User: The target is a clan AA aspartic protease from Acidimicrobiia, possibly just one domain: MEVEVRLPPSDLDRYHSEGRIIPEPVRATGIIDTAAERTCVSAAIVDRLLLEPTRREDLATASGPRQSGIYYLMLQVGWREGQPPAPIPVTAYDAEVMGAEVLVGLDVLRHGRLVLRGPEGQFELFLPPTARTDP

The starting binder is a nanobody: EVQLVESGGGLVQAGGSLRLSCAASGSTFSESYLGWYRQAPGKQRVVVASINPRGYALYSNSVKGRFTISRDNAKNTVYLQMNSLKPEDTAVYYCWLRSPSGTNYWGQGTQVTVSS

In silico complex, binder last:
Amino acid sequence: MEVEVRLPPSDLDRYHSEGRIIPEPVRATGIIDTAAERTCVSAAIVDRLLLEPTRREDLATASGPRQSGIYYLMLQVGWREGQPPAPIPVTAYDAEVMGAEVLVGLDVLRHGRLVLRGPEGQFELFLPPTARTDP
Amino acid sequence: EVQLVESGGGLVQAGGSLRLSCAASGSTFSESYLGWYRQAPGKQRVVVASINPRGYALYSNSVKGRFTISRDNAKNTVYLQMNSLKPEDTAVYYCWLRSPSGTNYWGQGTQVTVSS
Repeated sequence: MEVEVRLPPSDLDRYHSEGRIIPEPVRATGIIDTAAERTCVSAAIVDRLLLEPTRREDLATASGPRQSGIYYLMLQVGWREGQPPAPIPVTAYDAEVMGAEVLVGLDVLRHGRLVLRGPEGQFELFLPPTARTDP
Repeated sequence: EVQLVESGGGLVQAGGSLRLSCAASGSTFSESYLGWYRQAPGKQRVVVASINPRGYALYSNSVKGRFTISRDNAKNTVYLQMNSLKPEDTAVYYCWLRSPSGTNYWGQGTQVTVSS
């Protein structure tokens, strides 16, 4: 499925105030993974947005421990006819994503409804009409 | 605790080339974001190019295709290769470093003058 990744409003405001180049939102390929607790992004997404990590964490991999960046970003997924989805805030780590650029995990999926279209072999994700609800 | 020293500026004819260098002192260069800004007389300082720790670069539209930013982490140095220079590129060029802690550092600037 197609997704779009962009800077959070706070980073966008800071980049503007610092006179930095403002990266355009990145259109990317996404896969849904109901077994993943957290969304991850490829290094290419991090690069194209000049994302800065908020922290680093050790991630266990098949080839041993790997330190990954943790990034705060906005994700748009779950396109609907005639209405673009609102972007949602996501805290993601960087990792290699097999066959895609973004792996959409339960941190996102739990906020929406996931429908398997069995004959087409595709998933549709429906998120709330607004990107944000009051806490 | 980070100092940036630019060099390589000067006077050049339109169509010519210059290469700017910026040497950084202090730690964390390899984890830092780097860039070049410029300020023409009477104008605001504006971004020219930036490069992330992995070497991914972005450029302003006014210099895209003519300028190339690069970094050498072994020498703690960032470069700006400026080709096909125009009189409107005349400015003071400033090196910029953003540390992993989020602190911005600026060089003293180097003058580039492009004569027609």

Where do they meet?

Model: The site joins the target's R14–P23 stretch to the helix bearing D47 and the following loop, L50–P53. The binder's CDR2 lies along the helix, CDR1 meets that loop, and CDR3 and the framework reach target E18–I21. Numbering is sequential along each chain, not an antibody scheme. All structures and binding effects here are computed, not measured.

User: In CDR2, N52 hydrogen-bonds to target D47 and touches L50, while R54 salt-bridges D47. In CDR3, R98 pairs with target E18 and E52, and N104 grazes E18. With N52→K + R54→Y + R98→M + N104→K, would the binder hold on more firmly?

Model: No, it is predicted to hold far less firmly, with no reliable placement on the target. Losing several polar contacts together may be responsible. The starting design remains the parent sequence.

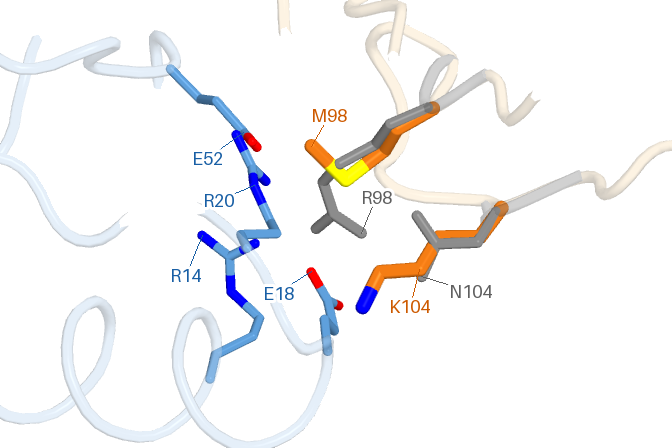
R98→M + N104→K overlaid on the parent pose near target R14, E18, R20 and E52, with old side chains gray, new ones orange and target residues blue. In every panel, a dashed line is a polar contact in that particular model; the text counts only contacts that most of the models share.

User: CDR2's Y56 rests against target D47 and R48, and L58 against I21, P23 and L50. Does Y56→D + L58→W strengthen binding?

Model: No, predicted binding gets much weaker, and no convincing complex forms. Aspartate may repel target D47, and tryptophan may overfill the hydrophobic patch.

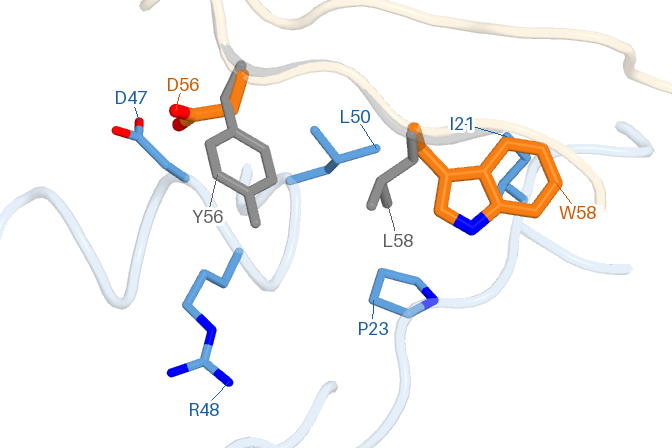
Y56→D + L58→W overlaid on the parent pose, with target I21, P23, D47, R48 and L50.

User: I51 in CDR2 has no steady contact with the target. Rate I51→M as positive, negative or null for affinity.

Model: Positive, by prediction. Methionine makes no steady contact either, so the contacts don't explain the gain. M51 joins the parent sequence.

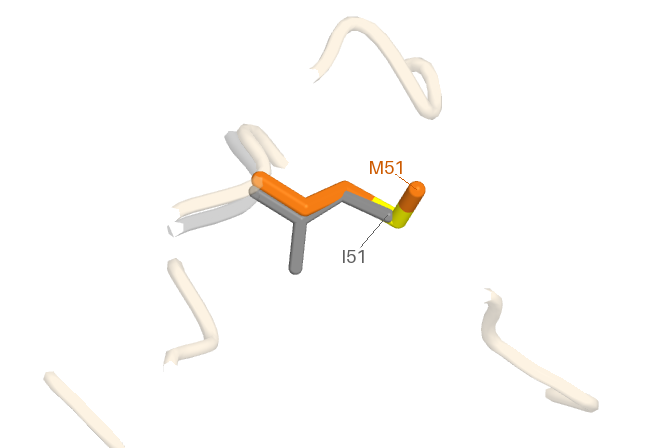
I51→M, with no target residue close enough to draw.

User: Binder Y56 and L58 still cover the helix and hydrophobic patch, R98 pairs with target E52, and N104 brushes E18. Tell me if Y56→A + L58→I + R98→D + N104→Q compromises binding.

Model: Yes, modelled binding is badly compromised, leaving the binder's position uncertain. Alanine probably sacrifices packing and aspartate may repel target E52, but no single mutation can be blamed.

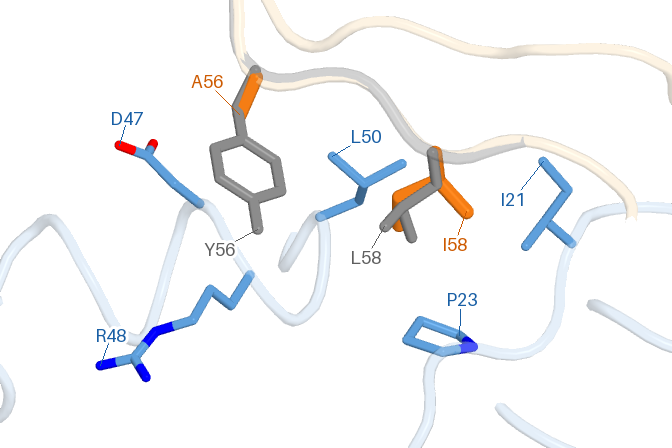
Y56→A + L58→I superimposed on the parent pose, beside target I21, P23, D47, R48 and L50.

User: What is the expected binding outcome of Y56→F alone, at the ring lying against target D47 and R48?

Model: Probably unchanged binding, as modelled. Phenylalanine keeps the packing against D47, though not R48, suggesting the hydroxyl adds little. The parent sequence keeps Y56.

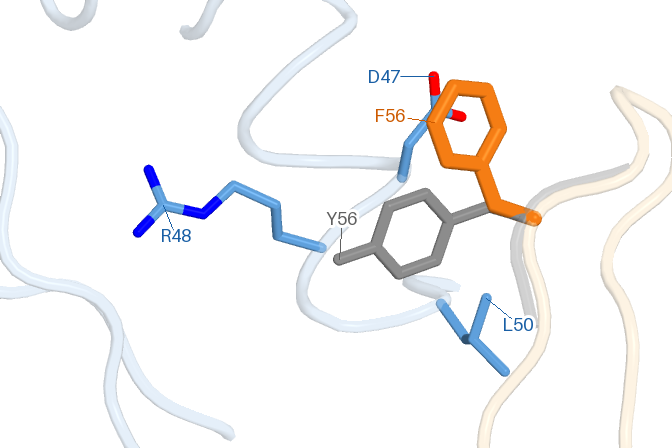
Y56→F beside target D47, R48 and L50.

User: Binder N52 hydrogen-bonds to target D47 and leans on L50. Would N52→Y give a firmer hold?

Model: No, the predicted hold is far weaker, with no dependable docking. The mutation removes the hydrogen-bonding amide, and the ring is probably too large for the space.

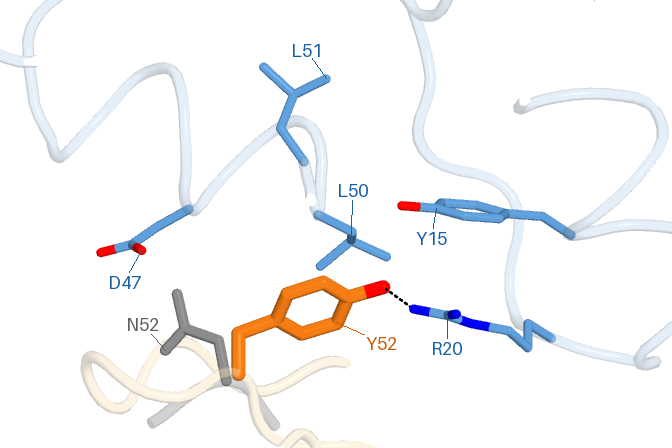
N52→Y with target Y15, R20, D47, L50 and L51.

User: E31 in CDR1 and M51 and P53 in CDR2 lack steady contacts, and N104 only grazes target E18. Does E31→R + M51→I + P53→S + N104→S strengthen binding?

Model: No, computed binding gets much weaker. R31 approaches target R56, S53 brushes that same arginine, and I51 and S104 make no lasting contact. Charge repulsion and undoing the helpful methionine are both plausible costs.

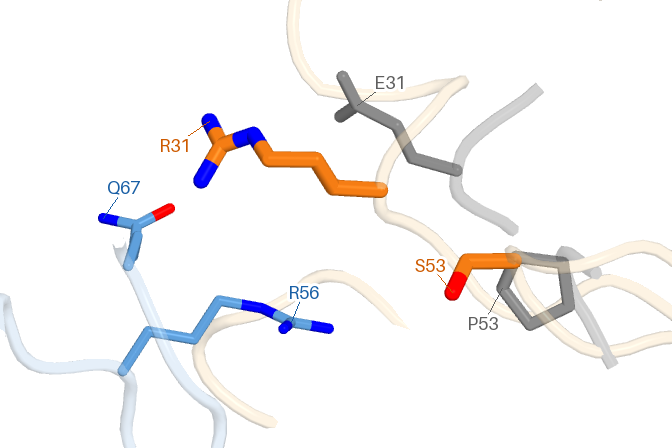
E31→R + P53→S near target R56 and Q67.

User: Binder R54 salt-bridges target D47, and W96 in CDR3 lies against target R20. Rate R54→G + W96→K for affinity.

Model: Strongly negative in the prediction, with no trustworthy bound arrangement. Tryptophan offers arginine a broad aromatic surface, whereas lysine would bring a like charge. That may matter, though its effect can't be separated from the lost salt bridge.

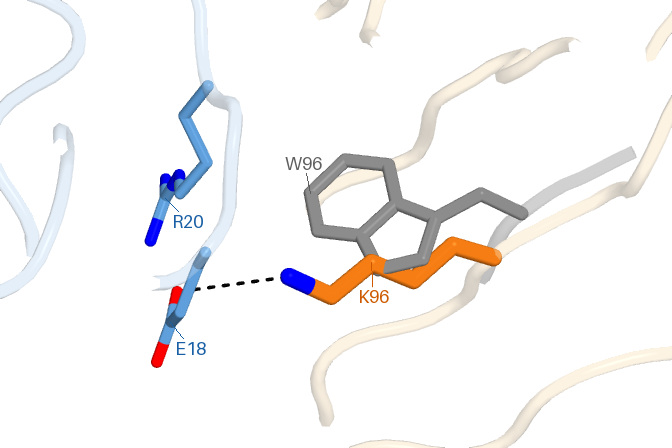
W96→K beside target E18 and R20.

User: S50 in CDR2 lightly touches target I21 and L50, while R54 pairs with D47. Tell me if S50→T + R54→S compromises binding.

Model: Yes, predicted binding suffers severely, and the binder finds no clear position. Serine may give up the salt bridge while offering little packing in return, or threonine's extra methyl may crowd the interface.

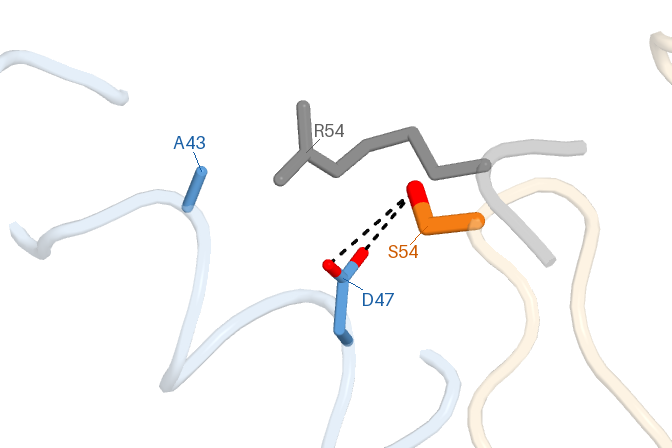
R54→S beside target A43 and D47.

User: Y33 in CDR1 hydrogen-bonds to the target's L51 backbone and rests on E52. Binder R54 and Y56 meet target D47, and L58 covers the hydrophobic patch. What is the expected outcome of Y33→P + R54→E + Y56→E + L58→V?

Model: Greatly diminished binding is expected, with no credible complex. Proline cannot supply tyrosine's hydrogen bond, and two glutamates near target D47 are probably repelled.

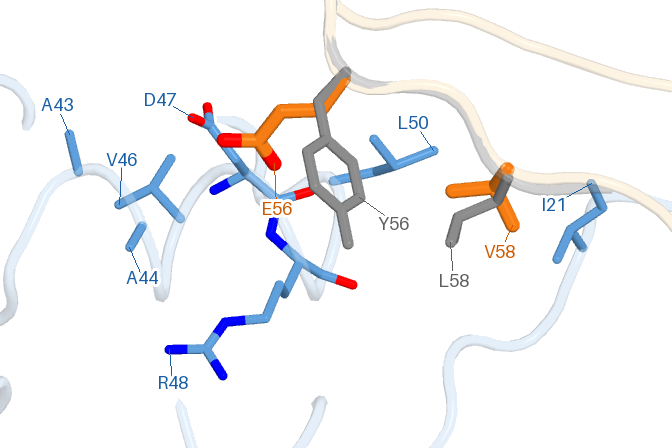
Y56→E + L58→V overlaid on the parent pose, with target residues including I21, D47, R48 and L50.

User: Binder N52 contacts target D47 and L50, and Y59 in CDR2 just reaches I21. With N52→W + Y59→M, would the binder hold on more firmly?

Model: No, far less firmly by prediction, and its placement is unresolved. As with tyrosine, bulk at binder position 52 is the likely problem, although Y59→M may contribute.

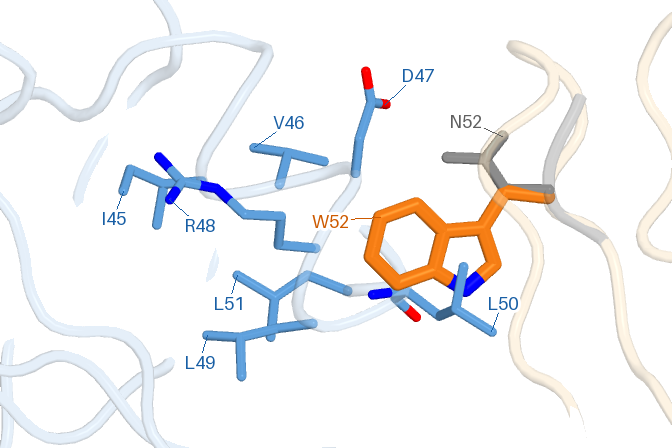
N52→W superimposed on the parent pose, beside target I45 through L51.

User: N52 has those same contacts with target D47 and L50, and G102 in CDR3 has no steady partner. Does N52→G + G102→K strengthen binding?

Model: Yes, it strengthens predicted binding. G52 only grazes target L50, while binder Y33 gains packing there, and K102 brushes target E52 and P53. Removing a side chain may let the surfaces settle together, and lysine may suit the nearby glutamate. Neither effect is isolated, and both mutations enter the parent sequence.

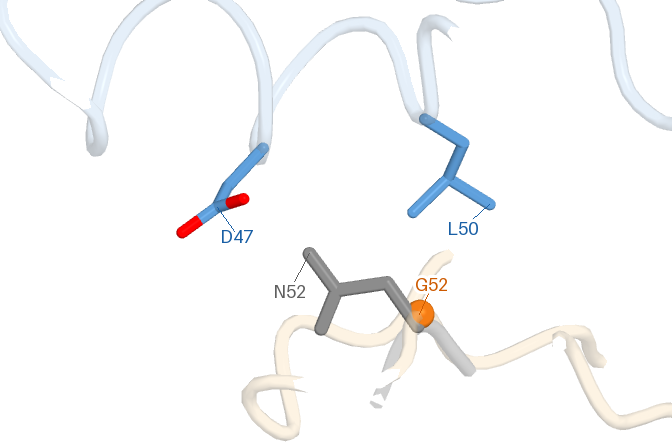
N52→G beside target D47 and L50.

User: T103 in CDR3 makes no lasting target contact. Is T103→K positive, negative or null for affinity?

Model: Null, most likely, according to the prediction. Lysine also finds no steady partner, which probably explains the indifference. T103 stays.

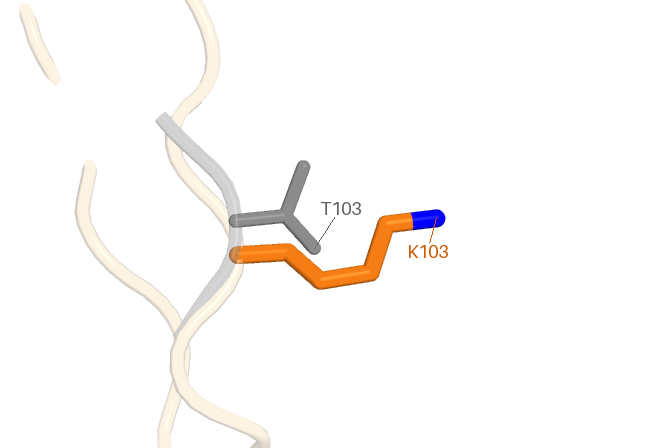
T103→K, with no target residue near enough to show.

User: Binder R54 now salt-bridges target D47 and D94. Y56 lies on target D47 and R48, L58 covers I21, P23 and L50, and Y59 grazes I21. Tell me if R54→L + Y56→H + L58→I + Y59→S compromises binding.

Model: It doesn't; predicted binding strengthens. L54 nestles against target A43 and D47, and the backbones of L54, G55 and H56 hydrogen-bond to D47. H56, I58 and S59 preserve their predecessors' contacts. Binder S50 gains packing against target I21, while framework V47 loses its packing against R20.

The loop seems to cradle D47 with its backbone, which, along with leucine's packing, may more than repay the lost salt bridges. The gain belongs to the group, and all four mutations pass into the parent sequence.

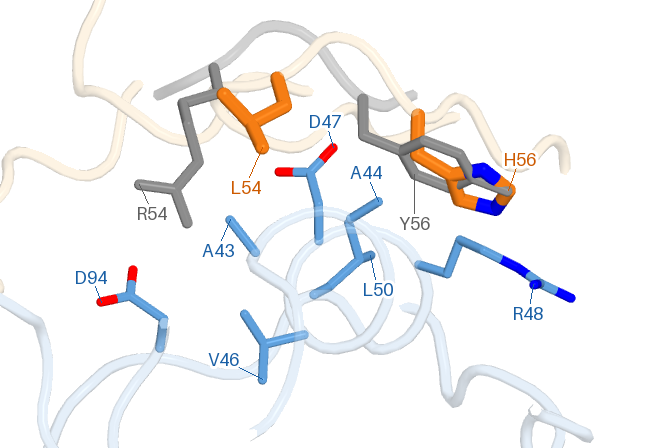
R54→L + Y56→H with target residues including A43, D47, R48 and D94.

User: Binder G52 makes only glancing contact with target D47 and L50. What is the expected binding outcome of G52→Y?

Model: Sharply diminished binding is expected, with no well-defined complex. Even the altered CDR2 apparently has no room for a ring here, so G52 stays.

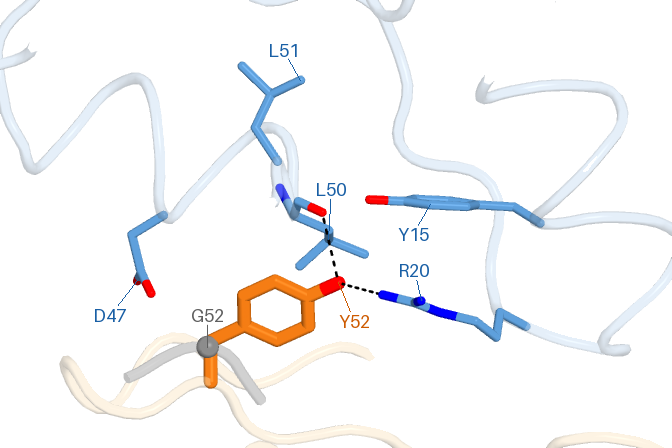
G52→Y with target Y15, R20, D47, L50 and L51.

User: G55 in CDR2 hydrogen-bonds to target D47 through its backbone. Would G55→S make the binder hold more firmly?

Model: No, it is predicted to hold about as firmly as before. Serine keeps the same bond, presumably because it depends on the main chain. The parent sequence retains G55.

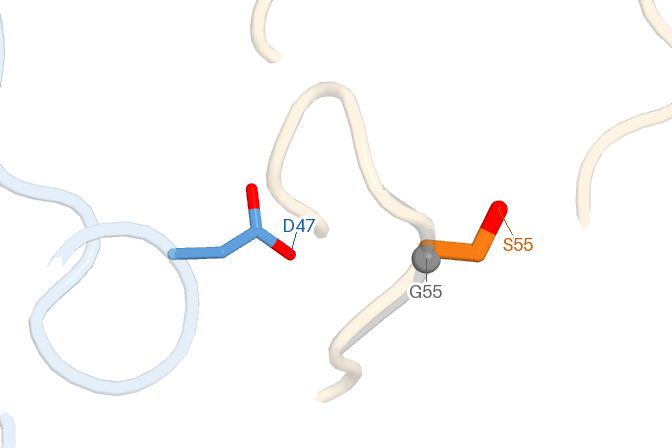
G55→S beside target D47.

User: Which design comes out best overall?

Model: The one carrying I51→M + N52→G + R54→L + Y56→H + L58→I + Y59→S + G102→K. It is predicted to bind far better than the start, with a confidently modelled interface.

Its sequence is: EVQLVESGGGLVQAGGSLRLSCAASGSTFSESYLGWYRQAPGKQRVVVASMGPLGHAISSNSVKGRFTISRDNAKNTVYLQMNSLKPEDTAVYYCWLRSPSKTNYWGQGTQVTVSS

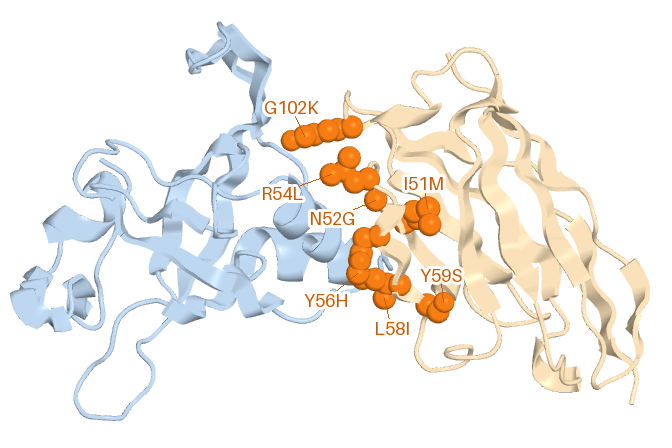
The whole final complex, with the target pale blue, the binder pale orange and side chains that differ from the start as orange spheres.

User: What does this target want from a binder?

Model: The predictions favor a CDR2 whose backbone at 54–56 hydrogen-bonds to target D47, with leucine at 54 against A43 and a ring at 56 against the helix. Glycine or serine serves at 55. They favor glycine at binder position 52, and a medium aliphatic side chain at 58 over target I21, P23 and L50, with binder V47 and S50 also covering I21. Methionine at 51 helps without steady contact.

Elsewhere, the best model keeps binder Y33 bonded to the target's L51 backbone, W96 against R20, and R98 paired with E52 despite the nearby target R14 and R20. Binder K102 hydrogen-bonds to the target's P53 backbone. None of these four is mutated alone, so their individual importance is inferred.

The predictions argue most directly against bulk at binder position 52. From combined mutations, they also caution against acidic residues facing target D47 or E52, added positive charge facing target R20 or R56, and tryptophan at binder position 58.